# Swapping side chains on a minibinder for a Schistosoma protein

The target is the ZSWIM1/3 RNaseH-like domain-containing protein from Schistosoma.

Target sequence: MHVGMHGCTKLSEVLDEISKDSVVFVEQCEGEITQVSLSHCEQIELYKRFPEVLSFSVTYNASLVGFTIFQVAVTDGLLRSRPIMFSLHTAEQTEDLRVLLTHFRKIFKDVRSTLTVAMDCAVSEPALVQETFSTARIVLSSSYVRKVFKREVSNIVA

Starting minibinder: MRDRSSRERRIRRLEYLLRVLGELIEKMAEQSRDDDDDVDIELIFLQPIYRILRALLEQARSEK

Backbone model:
């Protein structure tokens, strides 16, 4: 009989289980969780294969609860947006994007192969993104418009 | 954590986050059920985050 993690589950045991196939960061301030970032090992490999075009977007914004989910995605060889990292943010802090970008660098490490970063209009600090992706062109777009734009670029390069 | 009102605030906030995130997970599970041949966002990303938040809630509730 397995004594599962269902009853009284320690955070360290949950993180150990998740870390078998993912990289996860949990940030806290004054005992309250402020950010959780996560990427699966298959998604880490996906970035290695398709590092050239990233998109940063807000996937969910719950104004009543005060949390936001950011998504980072690559564009694969079939021009599909493939998510590689999610980050849940529980506060609107000026450093939320900086923390997310710090987690990105720790997870994916070599960012110099990224040539374009598309940012959702809700992501408001392009200078910080430029610092992180020093070799990249930063483009502001909506998620829908960005998807169409990526499709056009990939057709040209083929 | 030393402050009882701080602990109660953390518990209420975690309960809120889990409720809203759980509803989002259910919605996305219904949407991705229809032949999404890519990454299942609900399973790969949101379920692990939910488990982390739940563990934090259980930890906060067991503090005295």
């Amino acid at each position: 009989m397995h004594v599962g993690m269902h009853g009284c589950t320690k955070l360290s045991e949950v993180l150990d289980e998740i870390s078998k196939d993912s990289v996860v960061f949990v940030e806290q301030c004054e005992g309250e969780i402020t950010q959780v970032s996560l990427s699966h090992c298959e998604q880490i490999e996906l970035y290695k294969r398709f590092p050239e075009v990233l998109s940063f977007s807000v996937t969910y914004n719950a104004s009543l609860v005060g949390f936001t989910i950011f998504q980072v995605a690559v564009t694969d060889g079939l021009l599909r947006s493939r998510p590689i990292m999610f980050s849940l943010h529980t506060a609107e802090q000026t450093e939320d994007l900086r923390v997310l970008l710090t987690h990105f660098r720790k997870i994916f490490k070599d960012v110099r192969s990224t040539l374009t970063v598309a940012m959702d209009c809700a992501v408001s600090e392009p200078a910080l993104v430029q610092e992180t992706f020093s070799t990249a062109r930063i483009v502001l777009s909506s998620s829908y418009v960005r998807k169409v734009f990526k499709r056009e670029v990939s057709n040209i390069v083929a | 954590m030393r402050d009882r009102s701080s602990r109660e605030r953390r518990i209420r906030r975690l309960e809120y986050l889990l409720r809203v995130l759980g509803e989002l997970i259910e919605k996305m599970a219904e949407q991705s059920r229809d032949d999404d041949d890519d990454v299942d966002i609900e399973l790969i990303f949101l379920q692990p985050i939910y488990r982390i938040l739940r563990a934090l809630l259980e930890q906060a509730r067991s503090e005295k």

All structures and effects on binding described here come from computation, with no experimental measurement behind them.

## Ile49Glu and Leu53Met

With Ile49Glu and Leu53Met, predicted binding deteriorates sharply versus the reference, meaning the best design so far, here the starting one. Both swaps lie in the binder's second helix. Ile49 rests against the target's Val36 and Leu88, whereas glutamate keeps only Val36. Met53 leaves the target's Ile33 for Val36 and Leu88, and the binder's Ile41 loses the target's Phe86.

Placing a charge among hydrophobic side chains is usually costly, so Glu49 is the likelier culprit, although methionine may contribute. Neither swap is kept.

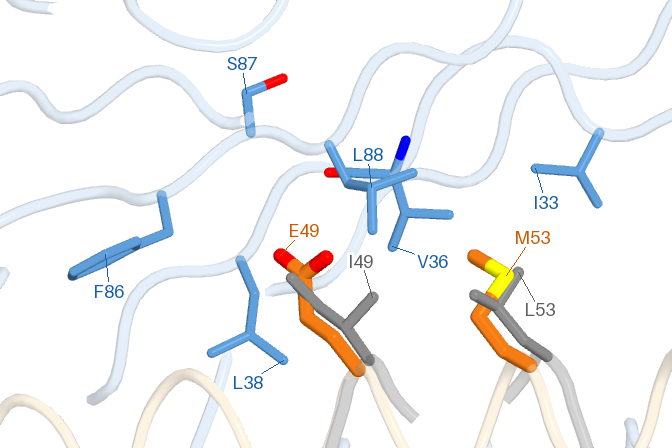
Ile49Glu and Leu53Met, with old side chains in gray, new ones in orange and target residues, including Ile33, Val36 and Leu88, in blue. Here and below, any dashes link polar atoms that lie close in one sampled model; the text counts only contacts that most of the models share.

## Phe45Met and Leu53Met

In the presence of Phe45Met and Leu53Met, modelled binding appears diminished, and the reference stays. Phe45, in the second helix, spreads across the target's Leu38, Gln43 and the stretch from Pro83 to Phe86. Methionine picks up Ser39 but gives up Pro83, Ile84 and Met85. Met53 loses the target's Ile33 and only grazes Leu88.

Contacts come and go elsewhere too, but a plausible reading is that a flexible chain cannot replace the broad face of an aromatic ring.

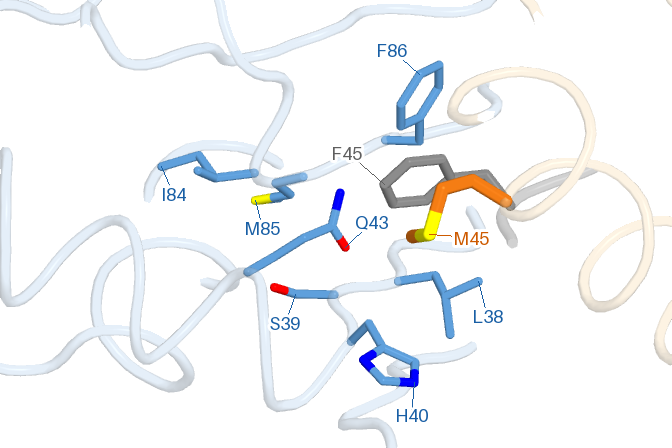
Phe45Met beside the target's Leu38, Gln43, Ile84, Met85 and Phe86.

## Leu24Phe and Ala55Arg

The binder bearing Leu24Phe and Ala55Arg is predicted to stick to the target worse than the reference. In the first helix, Phe24 retains leucine's contact with the target's Tyr60 and adds Thr59 and Ile69. In the second, Ala55 touches only the target's Leu11, while arginine also reaches Thr9, Lys10 and Val14 and hydrogen bonds to the Thr9 backbone.

These gains do not explain the decline. Arginine's bulk, or its charge beside the target's Lys10, may carry a cost. Both swaps are dropped.

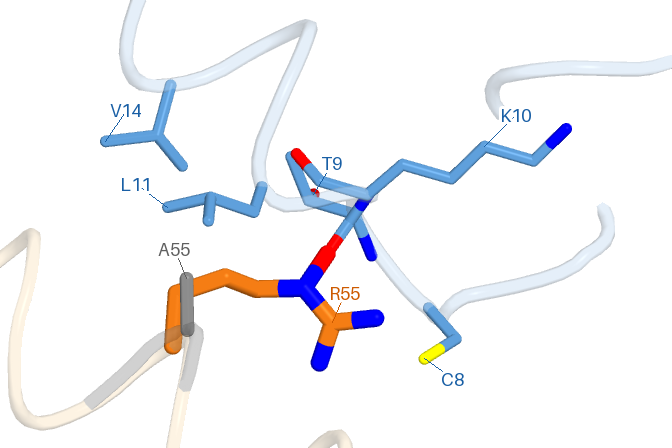
Ala55Arg with the target's Thr9, Lys10, Leu11 and Val14.

## Leu14Ala and Ala55Leu

With Leu14Ala and Ala55Leu, computed binding deteriorates greatly, so the reference stands. Position 14, in the binder's first helix, has no lasting contact with the target before or after. Leu55 keeps the target's Leu11 and adds Val14.

Again the contacts offer no clear cause. A larger residue at 55 might hinder the helix from settling, or losing Leu14 might weaken the binder's own fold.

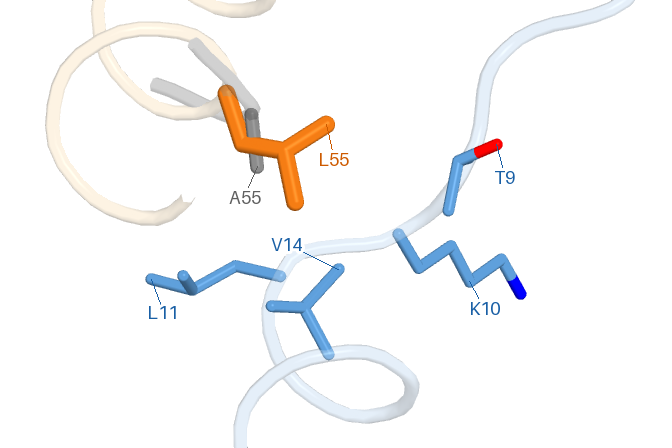
Ala55Leu next to the target's Thr9, Lys10, Leu11 and Val14.

## Asp38Leu and Ile44Thr

In the presence of Asp38Leu and Ile44Thr, predicted binding appears unaffected. Asp38, in the binder's loop, forms a salt bridge with the target's Arg82, and leucine makes no stable contact in its place. In the second helix, Thr44 leans on the target's His40 as isoleucine does.

The salt bridge looks dispensable, as charge pairs exposed to water often are. A tie does not displace the reference, so neither swap carries forward.

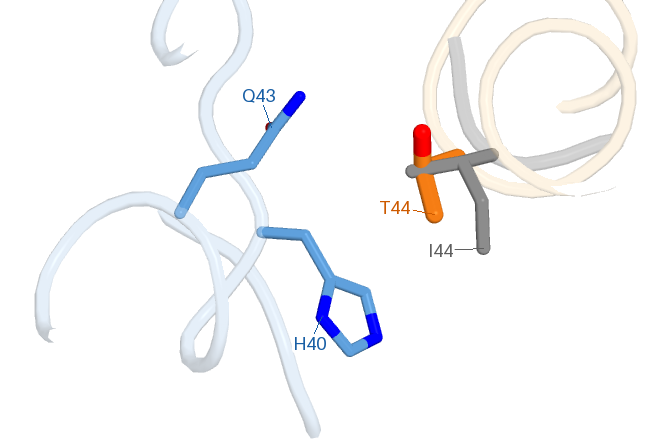
Ile44Thr near the target's His40 and Gln43.

## Arg13Asn and Ile52Trp

The binder bearing Arg13Asn and Ile52Trp is expected to stick far worse than the reference and is set aside. In the reference, Arg13 of the first helix hydrogen bonds to the backbone of the target's Thr90, and Ile52 of the second nestles against the target's Leu15 and Ile18.

The variant cannot be placed reliably on the target, so its contacts are unknown. Tryptophan may be too large for the space isoleucine fills, but its effect cannot be separated from that of Asn13.

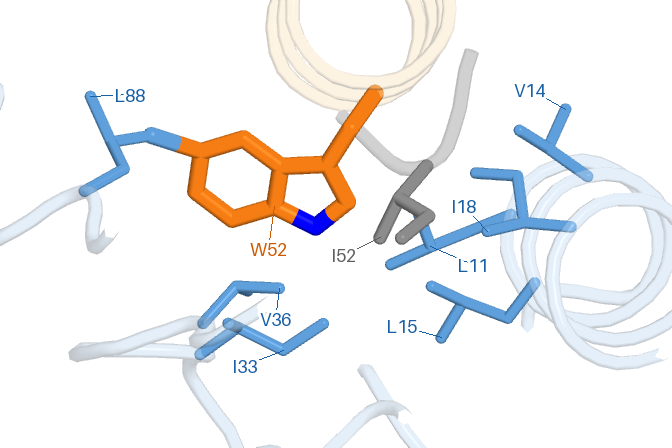
Ile52Trp among the target's Leu11, Val14, Leu15 and Ile18.

## Val20Leu and Ala55Gly

With Val20Leu and Ala55Gly, modelled binding holds steady versus the reference, which is retained. Val20, in the first helix, meets the target's Tyr60, Val65 and Phe67, while leucine meets only Phe67. Gly55 just brushes the target's Thr9 and Leu11.

New contacts elsewhere, including the binder's Leu21 on the target's Phe67, may offset these losses. So far, position 55 seems to tolerate shrinking better than growing.

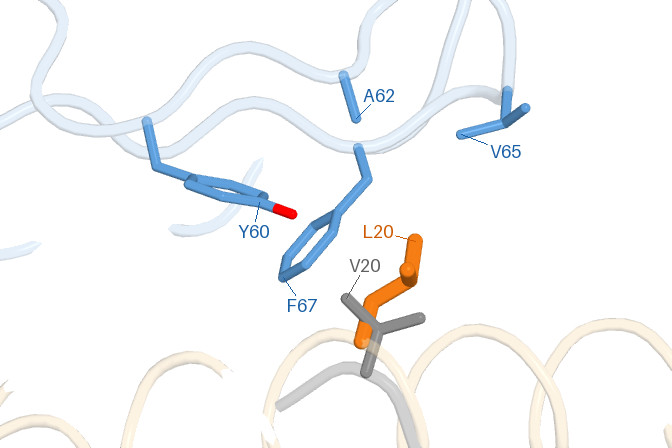
Val20Leu with the target's Tyr60, Val65 and Phe67.

## Asp37Asn and Ile41Met

In the presence of Asp37Asn and Ile41Met, computed binding appears unchanged. The binder's loop position 37 makes no persistent contact in either form. Early in the second helix, Met41 keeps the target's Phe86 and trades Pro83 for Ile69. One hydrophobic contact seems to substitute for another, and neither swap is adopted.

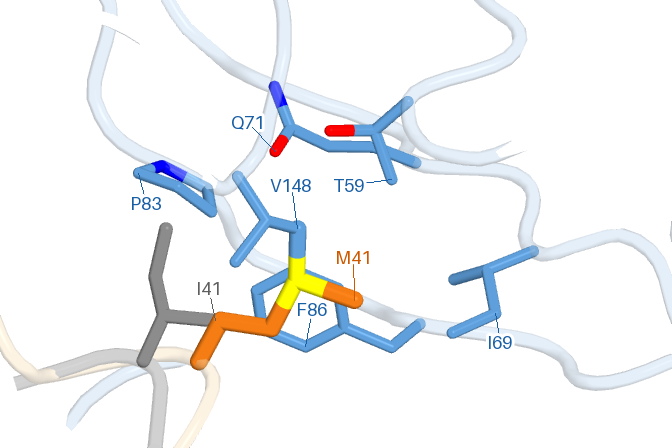
Ile41Met beside the target's Ile69, Pro83 and Phe86.

## Arg13Lys and Asp38Glu

The binder bearing Arg13Lys and Asp38Glu is predicted to stick about as well as the reference. Both swaps preserve charge, yet the contacts change. Lys13 exchanges the hydrogen bond to the target's Thr90 for a salt bridge with its Glu32, and Glu38 lets go of the target's Arg82.

This is further evidence that the loop's salt bridge matters little. The reference stays as it is.

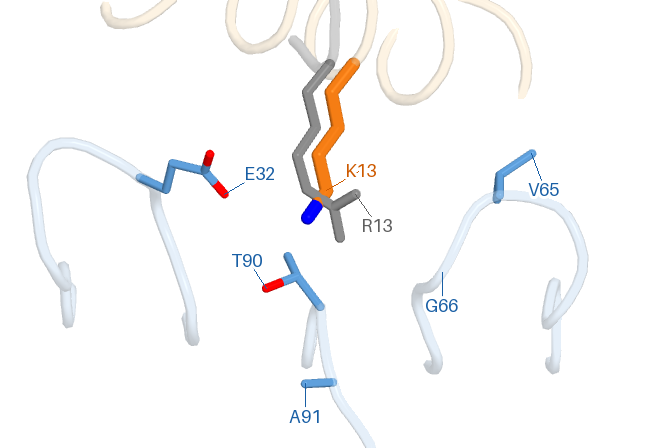
Arg13Lys with the target's Glu32, Gly66 and Thr90.

## Leu14Ile and Tyr16Phe

With Leu14Ile and Tyr16Phe, both in the first helix, predicted binding holds level with the reference. Position 14 still has no regular partner on the target. Tyr16 skims the target's Val65, and phenylalanine, lacking the hydroxyl, settles against it more fully. That closer hydrophobic contact brings no evident benefit, and the swaps are not kept.

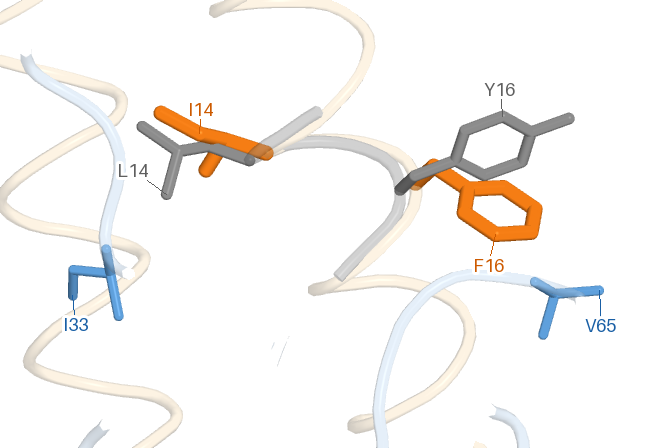
Tyr16Phe and Leu14Ile with the target's Ile33 and Val65.

## Arg10Gln and Ala55Leu

In the presence of Arg10Gln and Ala55Leu, modelled binding appears greatly diminished, and the variant is discarded. In the reference, Arg10 of the first helix lies against the target's Gly31 and Glu32, and Ala55 against its Leu11. No trustworthy arrangement emerges for the new complex.

Both variants containing Ala55Leu fall far behind, with different companion swaps. That casts suspicion on leucine here, although it is not tested alone.

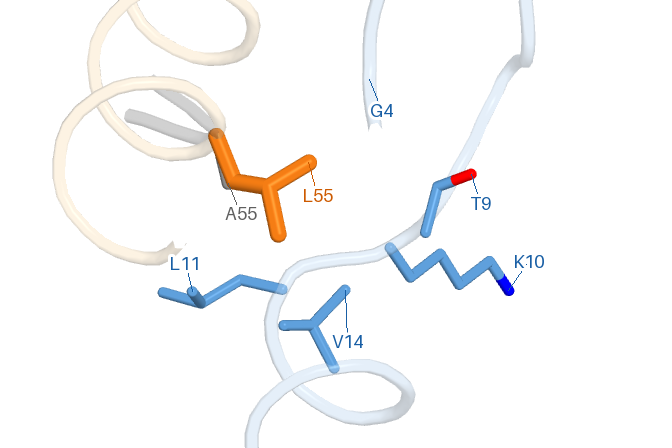
Ala55Leu and the target's Thr9, Lys10, Leu11 and Val14.

## Leu17Tyr and Ile41Leu

The binder bearing Leu17Tyr and Ile41Leu is expected to hold the target about as well as the reference. In the first helix, Tyr17 keeps the target's Thr90 but loses Phe67. Leu41 keeps the target's Phe86 but loses Pro83, and the hydrogen bond from the binder's Arg13 also disappears.

These contacts seem to allow some latitude, but with no gain the reference remains.

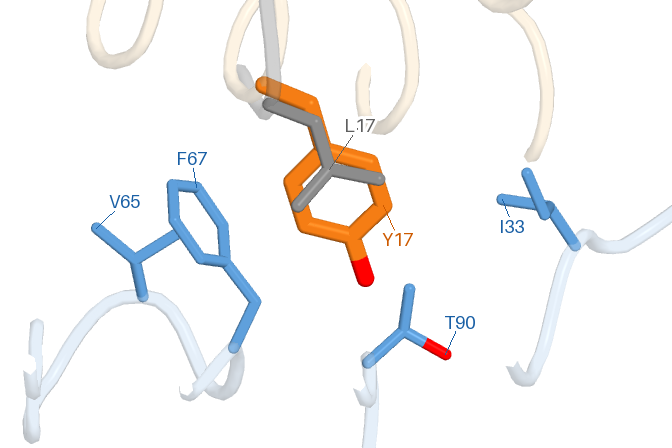
Leu17Tyr near the target's Val65, Phe67 and Thr90.

## Glu23Lys and Arg54Ala

With Glu23Lys and Arg54Ala, computed binding holds steady. One swap reverses a charge on the first helix and the other removes a charge from the second. Neither position engages the target consistently before or after, which probably explains the indifference. Neither swap is carried on.

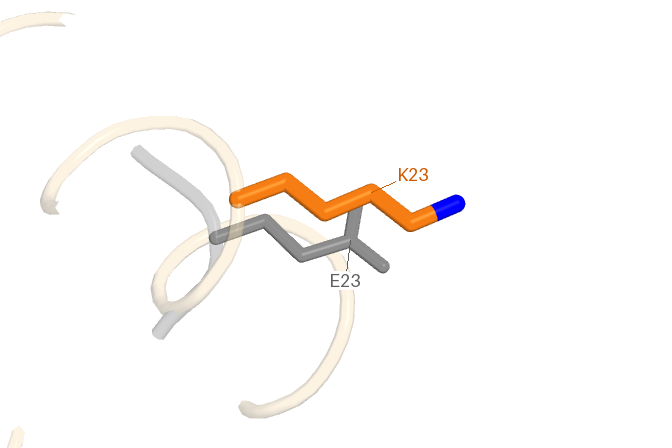
Glu23Lys on the binder, with no target residue close enough to be drawn.

## Arg10Lys and Phe45Tyr

In the presence of Arg10Lys and Phe45Tyr, predicted binding appears weakened, leaving the reference in place. Lys10 makes only glancing contact with the target's Gly31 and Glu32. Tyr45 keeps the target's Gln43 and Phe86 and gains His40, but loses Leu38 and Pro83 through Met85. The binder's Ile41 also slips off Phe86.

The added hydroxyl may suit this largely hydrophobic patch poorly. Both replacements of Phe45 accompany a decline, though each comes with another swap.

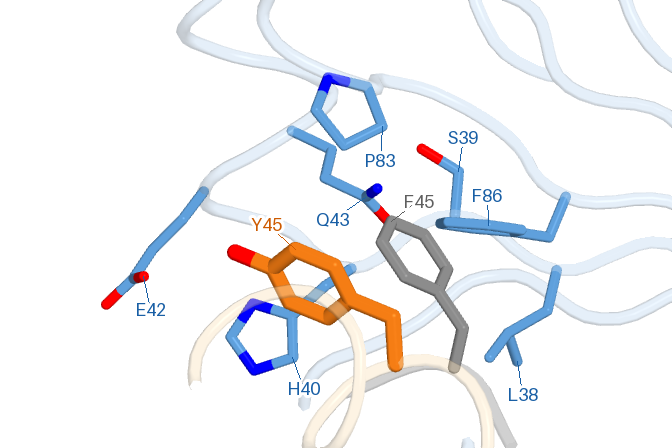
Phe45Tyr among the target's Leu38, His40, Gln43, Pro83 and Phe86.

## Leu53Phe and Leu56Val

The binder bearing Leu53Phe and Leu56Val is predicted to stick to the target better than the reference. Where Leu53 touches only the target's Ile33, phenylalanine spans Ile33, Val36, Leu88 and Thr90. A turn further along the second helix, Val56 preserves leucine's contacts with the target's Leu11 and Ile33. The binder's Leu21 also gains the target's Phe67.

The ring probably covers this strand surface more completely than leucine or methionine, though the smaller Val56 may help accommodate it. This variant becomes the reference.

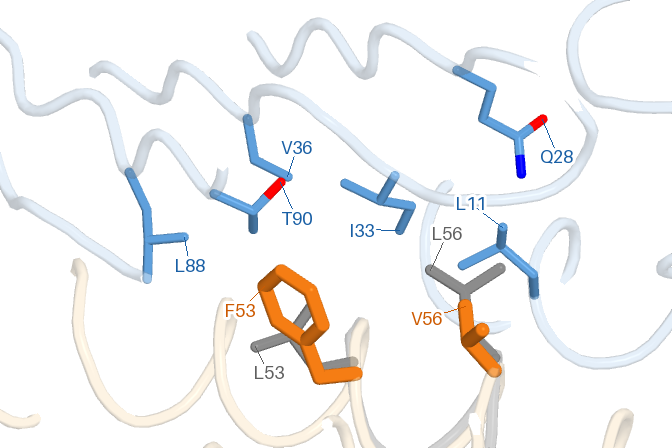
Leu53Phe and Leu56Val with the target's Leu11, Ile33, Val36, Leu88 and Thr90.

## Pro48Ala and Val56Lys

With Pro48Ala and Val56Lys, modelled binding improves over the new reference. Pro48 touches the target's Ile18 and Leu38, and alanine keeps only Ile18. Lys56 gives up the target's Leu11, stays against Ile33, and hydrogen bonds to Gln28 and the backbone of Gly31. The binder also shifts, bringing its Ile41 onto the target's His40 and Gln43, and its Glu42 onto Phe86.

Proline interrupts a helix's backbone hydrogen bonds, so alanine may let the second helix relax. Lysine can lay its carbon chain on a hydrophobic neighbour while its tip reaches polar groups. Either or both could account for the gain, and both swaps join the reference.

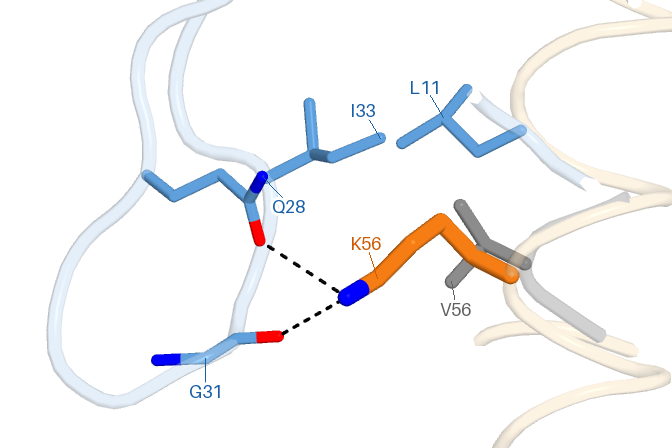
Val56Lys beside the target's Leu11, Gln28, Gly31 and Ile33.

## Leu17Phe and Leu24Ile

In the presence of Leu17Phe and Leu24Ile, computed binding appears unaffected. Phe17 extends from the target's Phe67 to Val65 and Leu88 as well. However, Ile24 loses the target's Tyr60, and the binder's Val20 and Leu21 both come off Phe67. Gains and losses along the first helix may cancel, and the reference is unchanged.

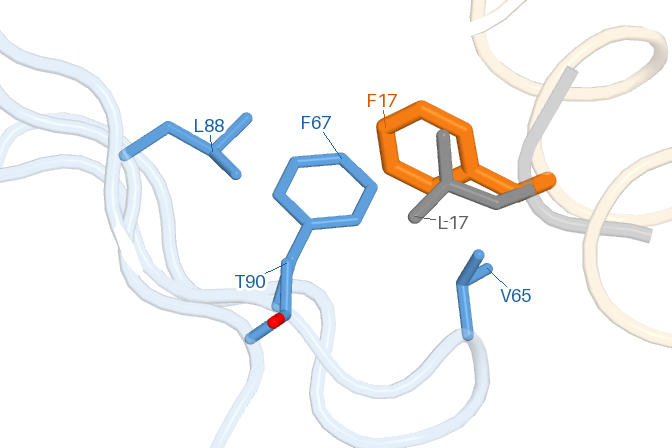
Leu17Phe with the target's Val65, Phe67, Leu88 and Thr90.

## The resulting design

The best design overall carries Pro48Ala, Leu53Phe and Leu56Lys relative to the start. It is predicted to bind better than the starting minibinder, and its interface is modelled with confidence.

Final sequence: MRDRSSRERRIRRLEYLLRVLGELIEKMAEQSRDDDDDVDIELIFLQAIYRIFRAKLEQARSEK

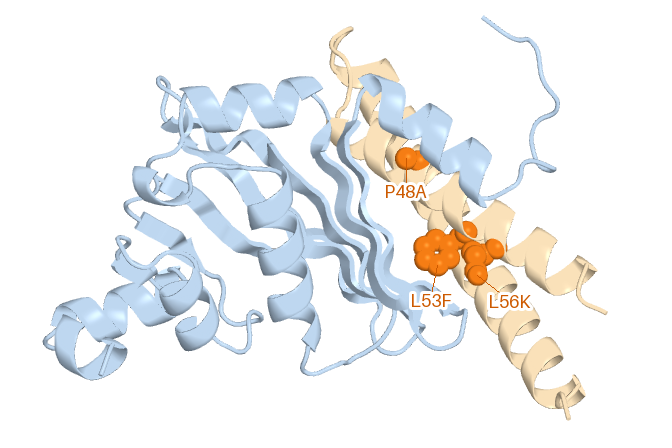
The whole final complex, with the target in pale blue, the binder in pale orange and side chains that differ from the start as orange spheres.

## What this target wants from a binder

The predictions favor a hydrophobic face on the binder's second helix, with phenylalanine at 45 and 53. In the final complex, Phe45 covers the target's Leu38, Ile69 and Phe86 through Leu88, while Phe53 covers Ile33, Leu88 and Thr90. Between them, the binder's Ile49 meets the target's Val36, and its Ile52 meets the target's Leu11, Leu15 and Ile18. A small residue is favored at 55, as is the pairing of alanine at 48 with a hydrogen-bonding lysine at 56.

The first helix adds aliphatic side chains at 17, 20, 21 and 24 against the target's Phe67 and Tyr60, and arginines at 10 and 13 that pair with its Glu32. Binder positions 17, 20 and 41 accept some variation, while the swaps tried at 23, 37, 38 and 54 make little predicted difference.

With the caveat that every swap is tested in a pair, the predictions argue against methionine or tyrosine at 45, a negative charge at 49, tryptophan at 52, methionine at 53 and bulky side chains at 55. They favor side chains that match the size and polarity of each patch over those that simply touch more of the target.